# A nanobody against a HigA antidote protein

The target was a HigA-family addiction module antidote protein from Nostoc, possibly a single domain of it. The binder was a 113-residue nanobody, numbered sequentially along its chain.

Target sequence: MRLPKYRPPTHPGEILVKDFLEPLGILPDELAQIIDIPNEQINKQHRITPSTALKLAELWGNSVDFWIKLQANWELYHTSQYQSI

Starting nanobody: DVQLQASGGGSVQAGGSLRLSCVASQNVEKFNIAGWYRQVPGSQRERVALIIRGNFLYAGSVEGRFTISRDNAKNSIYLQMNNLKPEDSAVYYCRADRHGPYWGQGTQVTVSS

This is the structural model for those sequences.
């Protein structure tokens, strides 16, 4: 059986910046100030913590699970890459 | 599921004023994010004014001249545009976010010298 090739999941920080912030015209530093978190926690490479996920979900009115699952899927993919060797 | 209806565009001479209105089909106080954007042909859409979690953000080119506001009783978001300049000519779009983005149709603003 030939398994299909999969692309790695997009980093959840990249999803936040590209799919949420850029269409709004908001800089990462502006979002960080608005939701009262350190500026470095809003970028394409930074892990979305559960506390940040709560604040993002309140802001956009989506579920916290959306953000939590994005982060978990990224981490699961990269954990499985270590085990494949 | 949110319907947004924008109006108030038109033609004015430089120095004039217009007020854009955007009526929402749902209670506007439940949106943490609402605002106005504009686009001229050949350019990307730009943020003009935004209300986000009690904060007001304005493009630098309109600060002091434009005021965004919200009227919860009328389910409306407004853009008061004063001292209009030819550079303000664009199609203006309202936006609100709740479980995803919603856009109104564009309303043309034309400012002549």
């Amino acid at each position: 059986m030939r398994l299909p090739k999969y692309r790695p999941p997009t980093h959840p920080g990249e999803i936040l910046v590209k799919d949420f912030l850029e269409p709004l015209g908001i800089l990462p530093d502006e979002l960080a100030q608005i939701i009262d978190i350190p500026n470095e926690q809003i970028n394409k490479q930074h892990r979305i913590t559960p506390s940040t996920a709560l604040k993002l979900a309140e802001l956009w009115g989506n579920s916290v699970d959306f953000w939590i699952k994005l982060q978990a899927n990224w981490e699961l993919y990269h954990t499985s890459q270590y085990q494949s060797i | 599921d949110v319907q947004l209806q924008a109006s108030g565009g038109g033609s004015v001479q430089a120095g004039g004023s217009l007020r854009l209105s955007c009526v929402a089909s749902q209670n506007v106080e439940k949106f943490n994010i609402a605002g106005w954007y504009r686009q001229v042909p050949g350019s990307q859409r730009e943020r003009v004014a935004l209300i986000i979690r009690g904060n007001f953000l304005y493009a630098g080119s309109v600060e002091g001249r434009f005021t965004i506001s919200r009227d919860n009783a009328k389910n409306s978001i407004y853009l008061q545009m004063n001292n209009l300049k030819p550079e303000d000519s664009a199609v203006y779009y309202c936006r609100a976010d709740r479980h995803g983005p919603y856009w109104g149709q564009g309303t043309q603003v034309t400012v002549s010298s």

The target's site combined helical residues (P23, L24, E30, I34, E58, L59 and W60) with loop residues (G25, I26, L27 and G61). The nanobody met it with all three CDR loops and with framework residues Y37 and R47. All structures and outcomes here were computed, so statements about binding describe predicted interface quality, untested by experiment. Each step mutated the current lead, initially the starting nanobody, and was compared with it.

## CDR3, CDR2 and the hydrophobic surface

Step 1 changed D to L at position 97, in CDR3, and was predicted to be neutral. Leucine rested against target W60, as aspartate had. Binder N32 lost its hold on target L59, and binder R95 its packing against target L24, which may have offset any benefit of a nonpolar neighbor for tryptophan. The mutation was not kept.

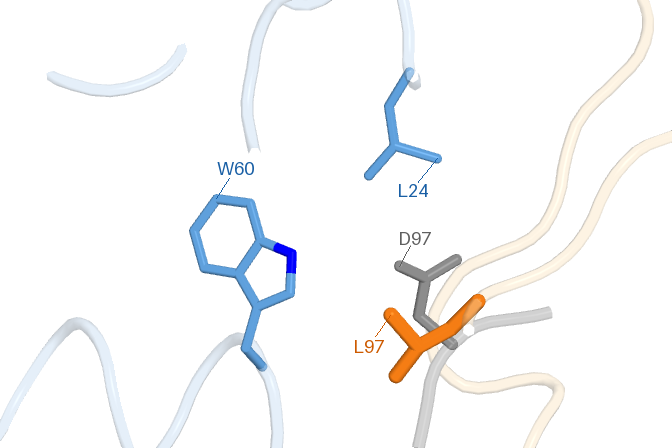
D to L at position 97 near target L24 and W60, with the old side chain gray, the new one orange and target residues blue. Here and below, any dashes link polar atoms that lie close in one sampled model; the text counts only contacts that most of the models share.

Step 2, L to M at position 50 in CDR2, left the nanobody about as likely to bind, by the model. Methionine kept leucine's contact with target I26 and also reached L24, while binder H99 let go of target G61. A flexible nonpolar chain seemed acceptable here, but the lead retained leucine.

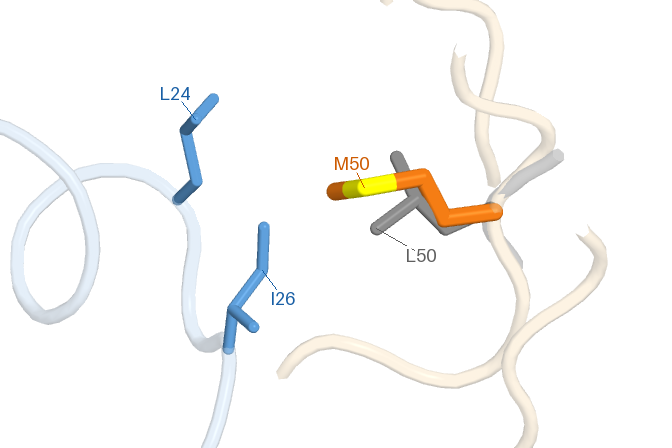
L to M at position 50, with target L24 and I26.

In step 3, L to K at position 50 was predicted to destabilize the complex severely. The model could no longer place the nanobody reliably. Leucine had lain against target I26, where burying a charge would probably be costly.

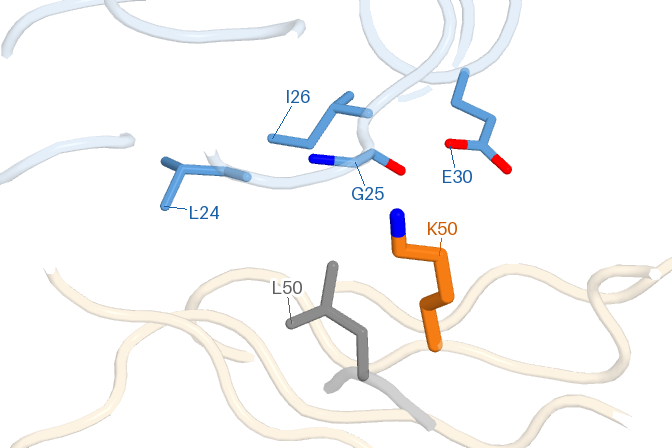
L to K at position 50, with target L24, G25, I26 and E30.

Step 4 combined I to R at position 33, I to L at position 52 and L to H at position 57, and was predicted to be deleterious. Binder I33, in CDR1, had covered target L24, L59 and W60, while I52 met target I34 and L59, and L57 grazed the site. The variant's placement was uncertain. Polar groups may have suited this oily surface poorly, but no single mutation could be blamed.

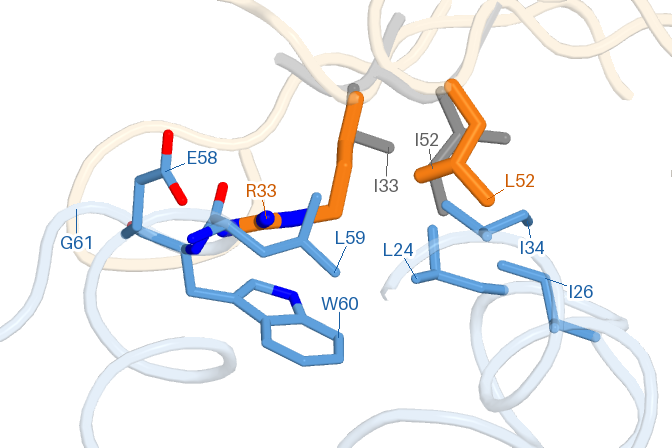
I to L at position 52 and I to R at position 33, laid onto the earlier pose, with target residues including L24, I34, L59 and W60.

Step 5 made I to N at position 52 alone, and the nanobody was less likely to bind, by the model. No dependable binding geometry emerged. An amide was probably a poor substitute for isoleucine's hydrocarbon against target I34 and L59.

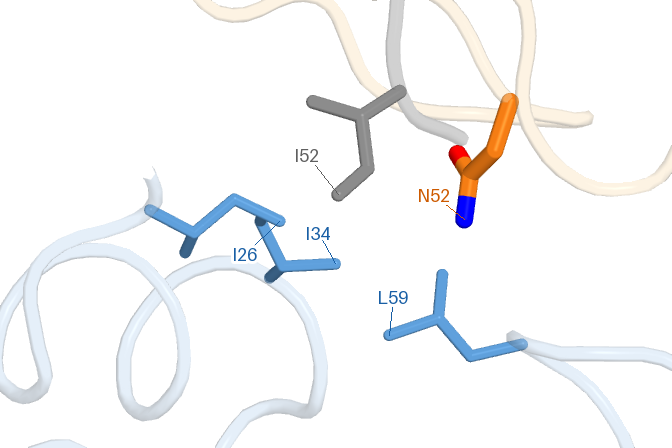
I to N at position 52, with target I26, I34 and L59.

For step 6, L to F at position 50, the prediction was strongly deleterious. The model settled on no clear arrangement. Since methionine had been tolerated beside target I26, the rigid ring may have been too bulky: being hydrophobic was apparently not enough.

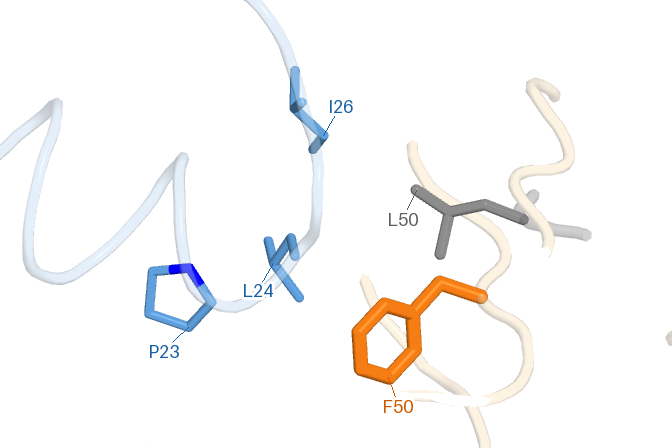
L to F at position 50, with target P23, L24 and I26.

Step 7 paired L to D at position 50 with D to F at position 97, making binding far less likely, by the model. The old residues had touched target I26 and W60 respectively; the new ones could not be located with confidence. A charge at 50 was a plausible cause, given the lysine result, but the phenylalanine was never tested separately.

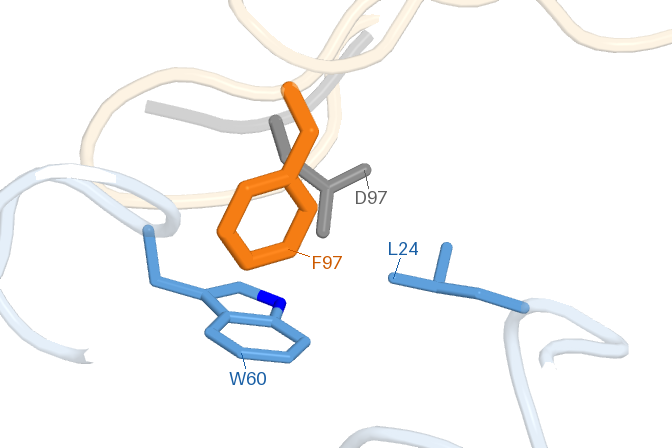
D to F at position 97, with target L24 and W60.

Step 8, D to Q at position 97, was predicted to stabilize the complex and became the current lead. Glutamine left target W60 and only brushed L24. Binder I52 gained contact with target W60 and binder L57 with target I26, while binder N32 released target L59 and binder I33 released target W60. Removing the charge could not be the whole explanation, because leucine had done that too. Glutamine may have let CDR2 seat better.

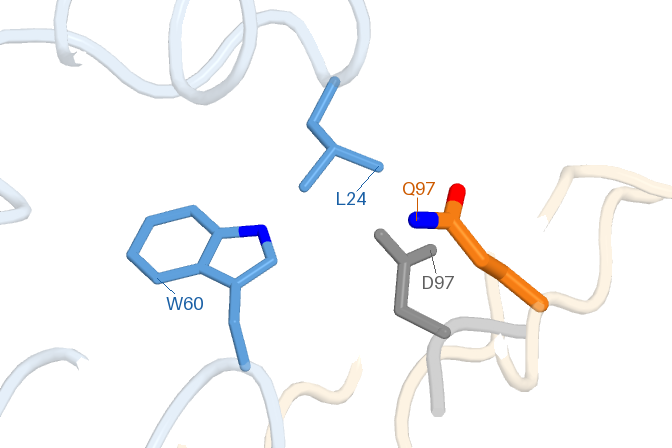
D to Q at position 97, with target L24 and W60.

## CDR2 and the target helices

Step 9 introduced R to Y at position 53, N to E at position 55 and R to L at position 95, together predicted to destabilize the complex. Arginine 53 had hydrogen-bonded to the backbone of target E58 and touched L59. Tyrosine also bonded to E58 and spread across I34, I35 and L59, while glutamate 55 stayed on target I34. Leucine 95 exchanged a hydrogen bond to target P23's backbone for packing against L24. The nanobody shifted, and binder I52 and L57 lost target W60 and I26 respectively, so broader contact at one position did not mean a better interface.

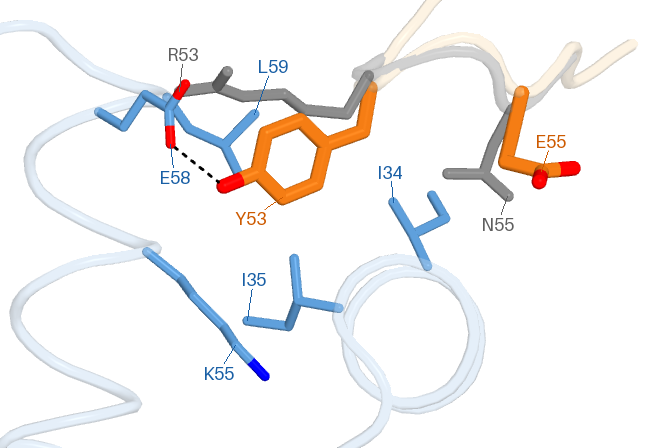
R to Y at position 53 and N to E at position 55, with the old binder laid onto the new pose, near target I34, I35, E58 and L59.

Step 10 brought I to M at position 52, L to F at position 57 and R to W at position 95; binding was less likely, by the model. Methionine gave up target W60 but reached I26, E30 and I34, whereas phenylalanine lost I26. Tryptophan leaned on target L24 without arginine's bond to P23. The nanobody moved, and binder R53 lost its bond to target E58. Added packing may not have repaid the missing backbone hydrogen bonds.

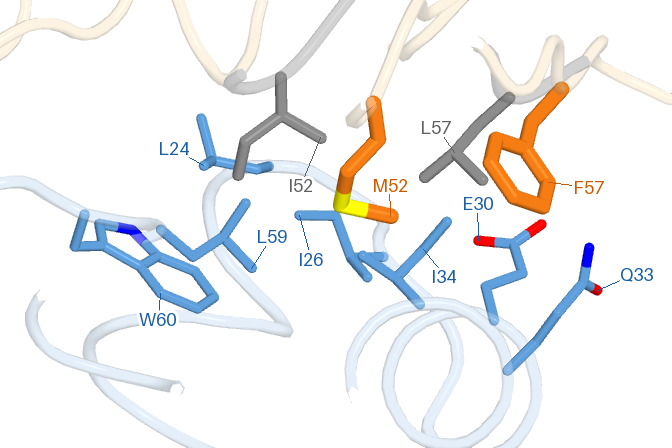
I to M at position 52 and L to F at position 57, with target residues including I26, E30, I34 and L59.

N to Y at position 55, step 11, was predicted to be neutral. Tyrosine kept asparagine's contact with target I34 and added L59. The position apparently had room for a ring without needing one, and asparagine stayed.

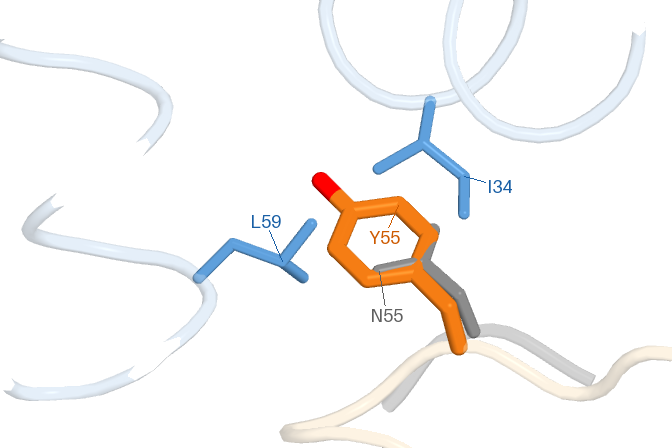
N to Y at position 55, with target I34 and L59.

## The CDR loops around target L59, W60 and P23

Step 12 made N to F at position 32, R to G at position 98 and H to D at position 99, a set predicted to be beneficial. All were carried forward. Asparagine 32 had only skimmed target W60 and G61, whereas phenylalanine settled against W60. Positions 98 and 99 made no lasting target contact before or after. Aromatic packing was a plausible explanation, although effects on CDR3's shape or charge could not be excluded.

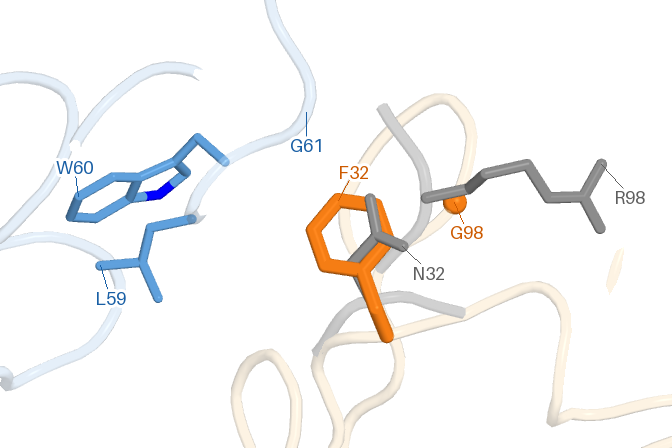
N to F at position 32 and R to G at position 98, with target L59, W60 and G61.

In step 13, I to N at position 52 and R to K at position 53 were predicted to destabilize the complex greatly. Asparagine touched target L59 and bonded to its backbone, but lost W60. Lysine retained neither arginine's bond to target E58 nor its contact with L59, suggesting that positive charge alone could not replace a guanidinium group. Asparagine had already fared poorly by itself, however, so lysine's share was unclear.

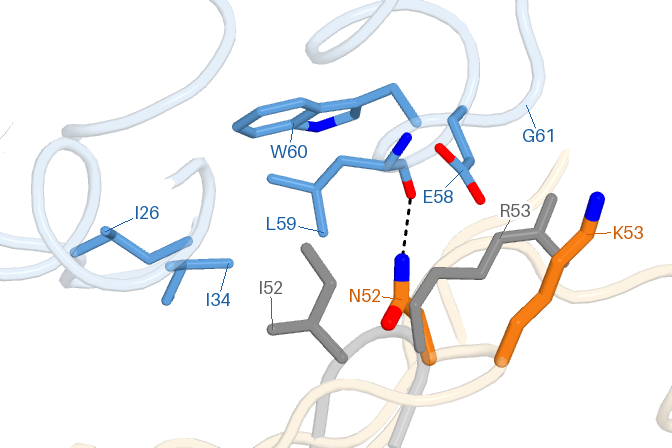
I to N at position 52 and R to K at position 53, with target residues including E58, L59 and W60.

With Y to Q at position 58 and R to L at position 95, step 14 was much less likely to bind, by the model. Glutamine lost tyrosine's faint contact with target E30. Leucine again met target L24 in place of the hydrogen bond to P23, and binder R47 lost its packing against target G25. The recurring loss of the P23 bond suggested that it mattered, though position 95 was never mutated alone.

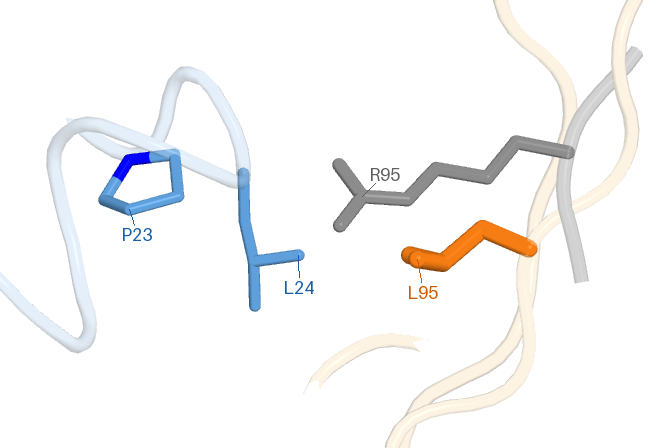
R to L at position 95, with target P23 and L24.

## CDR2 and CDR1 beside target I26 and L24

Step 15, L to I at position 57, was predicted to be deleterious. Both isomers touched target I26, E30 and I34, so the contacts did not explain the result. Isoleucine's branching near the backbone may have fitted less comfortably.

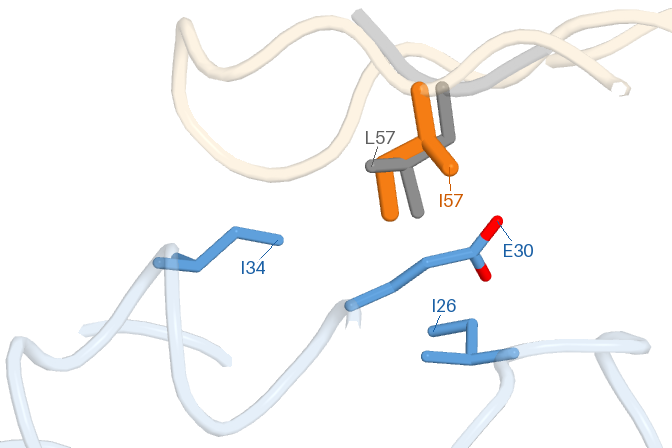
L to I at position 57, with target I26, E30 and I34.

Step 16 joined L to G at position 57 with Y to W at position 58, and binding became far less likely, by the model. The nanobody's position was unresolved. Glycine removed the side chain that had covered target I26, E30 and I34, probably leaving a gap, though the larger neighboring ring, near target E30, could have contributed.

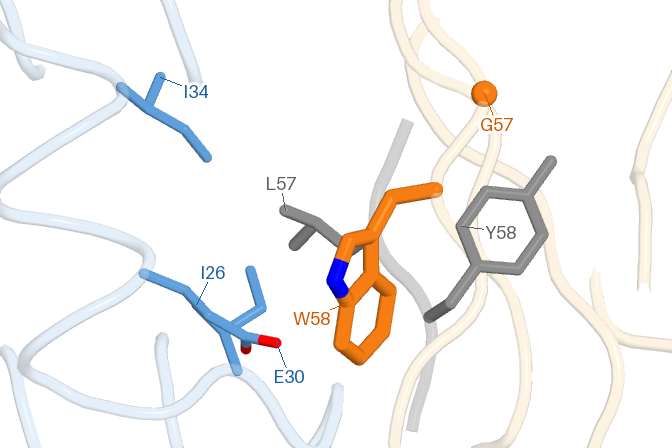
L to G at position 57 and Y to W at position 58, laid onto the earlier pose, with target I26, E30 and I34.

Step 17, I to A at position 33 with G to E at position 54, was predicted to stabilize the complex and became the current lead. Alanine gave up isoleucine's contact with target L24, and position 54 remained without a steady partner. Binder Q97 now rested against target L24, while binder I52 lost target W60. The smaller residue may have made room for glutamine, but the contacts did not clearly explain the gain or assign it to either mutation.

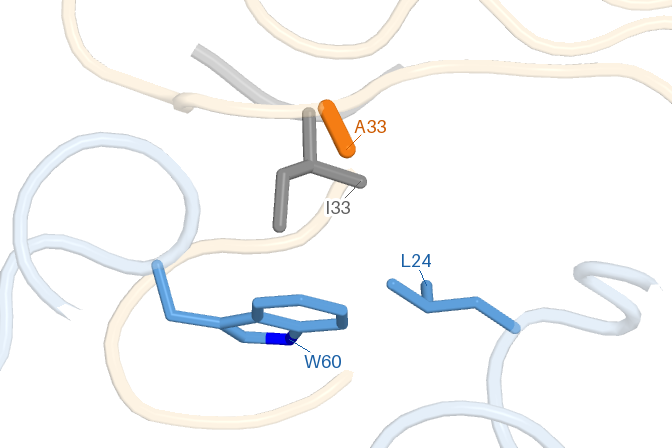
I to A at position 33, with target L24 and W60.

Step 18 combined L to W at position 50, N to V at position 55 and L to H at position 57, and was predicted to be strongly deleterious. The old residues had together covered target I26, E30 and I34; the variant yielded no trustworthy placement. Crowding at 50 would agree with the phenylalanine result, although the other mutations may have mattered too.

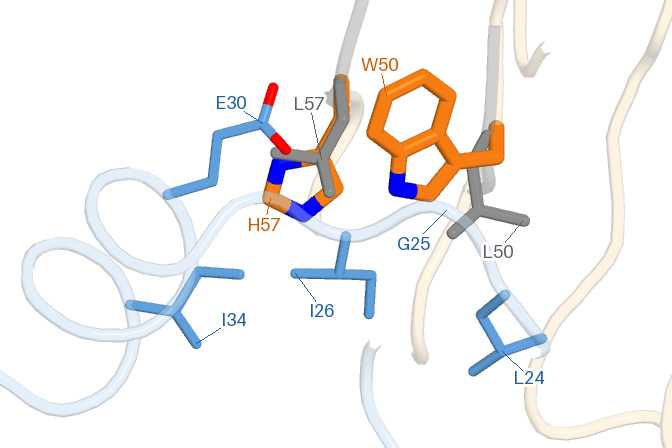
L to W at position 50 and L to H at position 57, laid onto the earlier pose, with target residues including L24, I26, E30 and I34.

## The whole interface

The best design was the lead from step 17, carrying F32, A33, E54, Q97, G98 and D99. By the model, it was far more likely to bind than the starting nanobody, and its interface was predicted with confidence.

Final nanobody: DVQLQASGGGSVQAGGSLRLSCVASQNVEKFFAAGWYRQVPGSQRERVALIIRENFLYAGSVEGRFTISRDNAKNSIYLQMNNLKPEDSAVYYCRAQGDGPYWGQGTQVTVSS

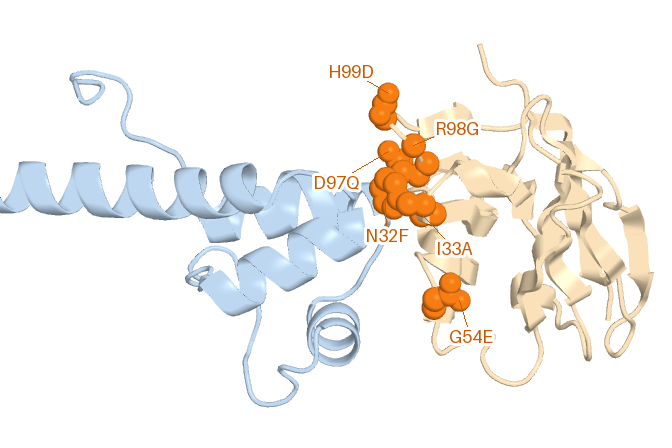
The final complex, with the target pale blue, the binder pale orange and side chains that differ from the start as orange spheres.

The predictions favored a closely fitting aliphatic center in CDR2: leucine or methionine at 50 against target I26, isoleucine at 52 against target L59, and leucine at 57 across target I26, E30 and I34. Position 55 accepted asparagine or tyrosine beside target I34. Glutamine was preferred at 97, near target L24. Phenylalanine at 32 against target W60 and alanine at 33 were favored only as parts of combined changes.

Around this center, the favored designs kept polar groups directed at the target's backbone. Binder R53 bonded to target E58 and L59, and binder R95 to target P23. Framework Y37 bonded to target L24, and framework R47 to target G25 while forming a salt bridge with E30; neither framework residue was varied.

The predictions argued against charge or aromatic bulk at 50, asparagine at 52 and even a change to isoleucine at 57. More tentatively, they argued against trading the backbone hydrogen bonds of R53 and R95 for extra hydrophobic contact.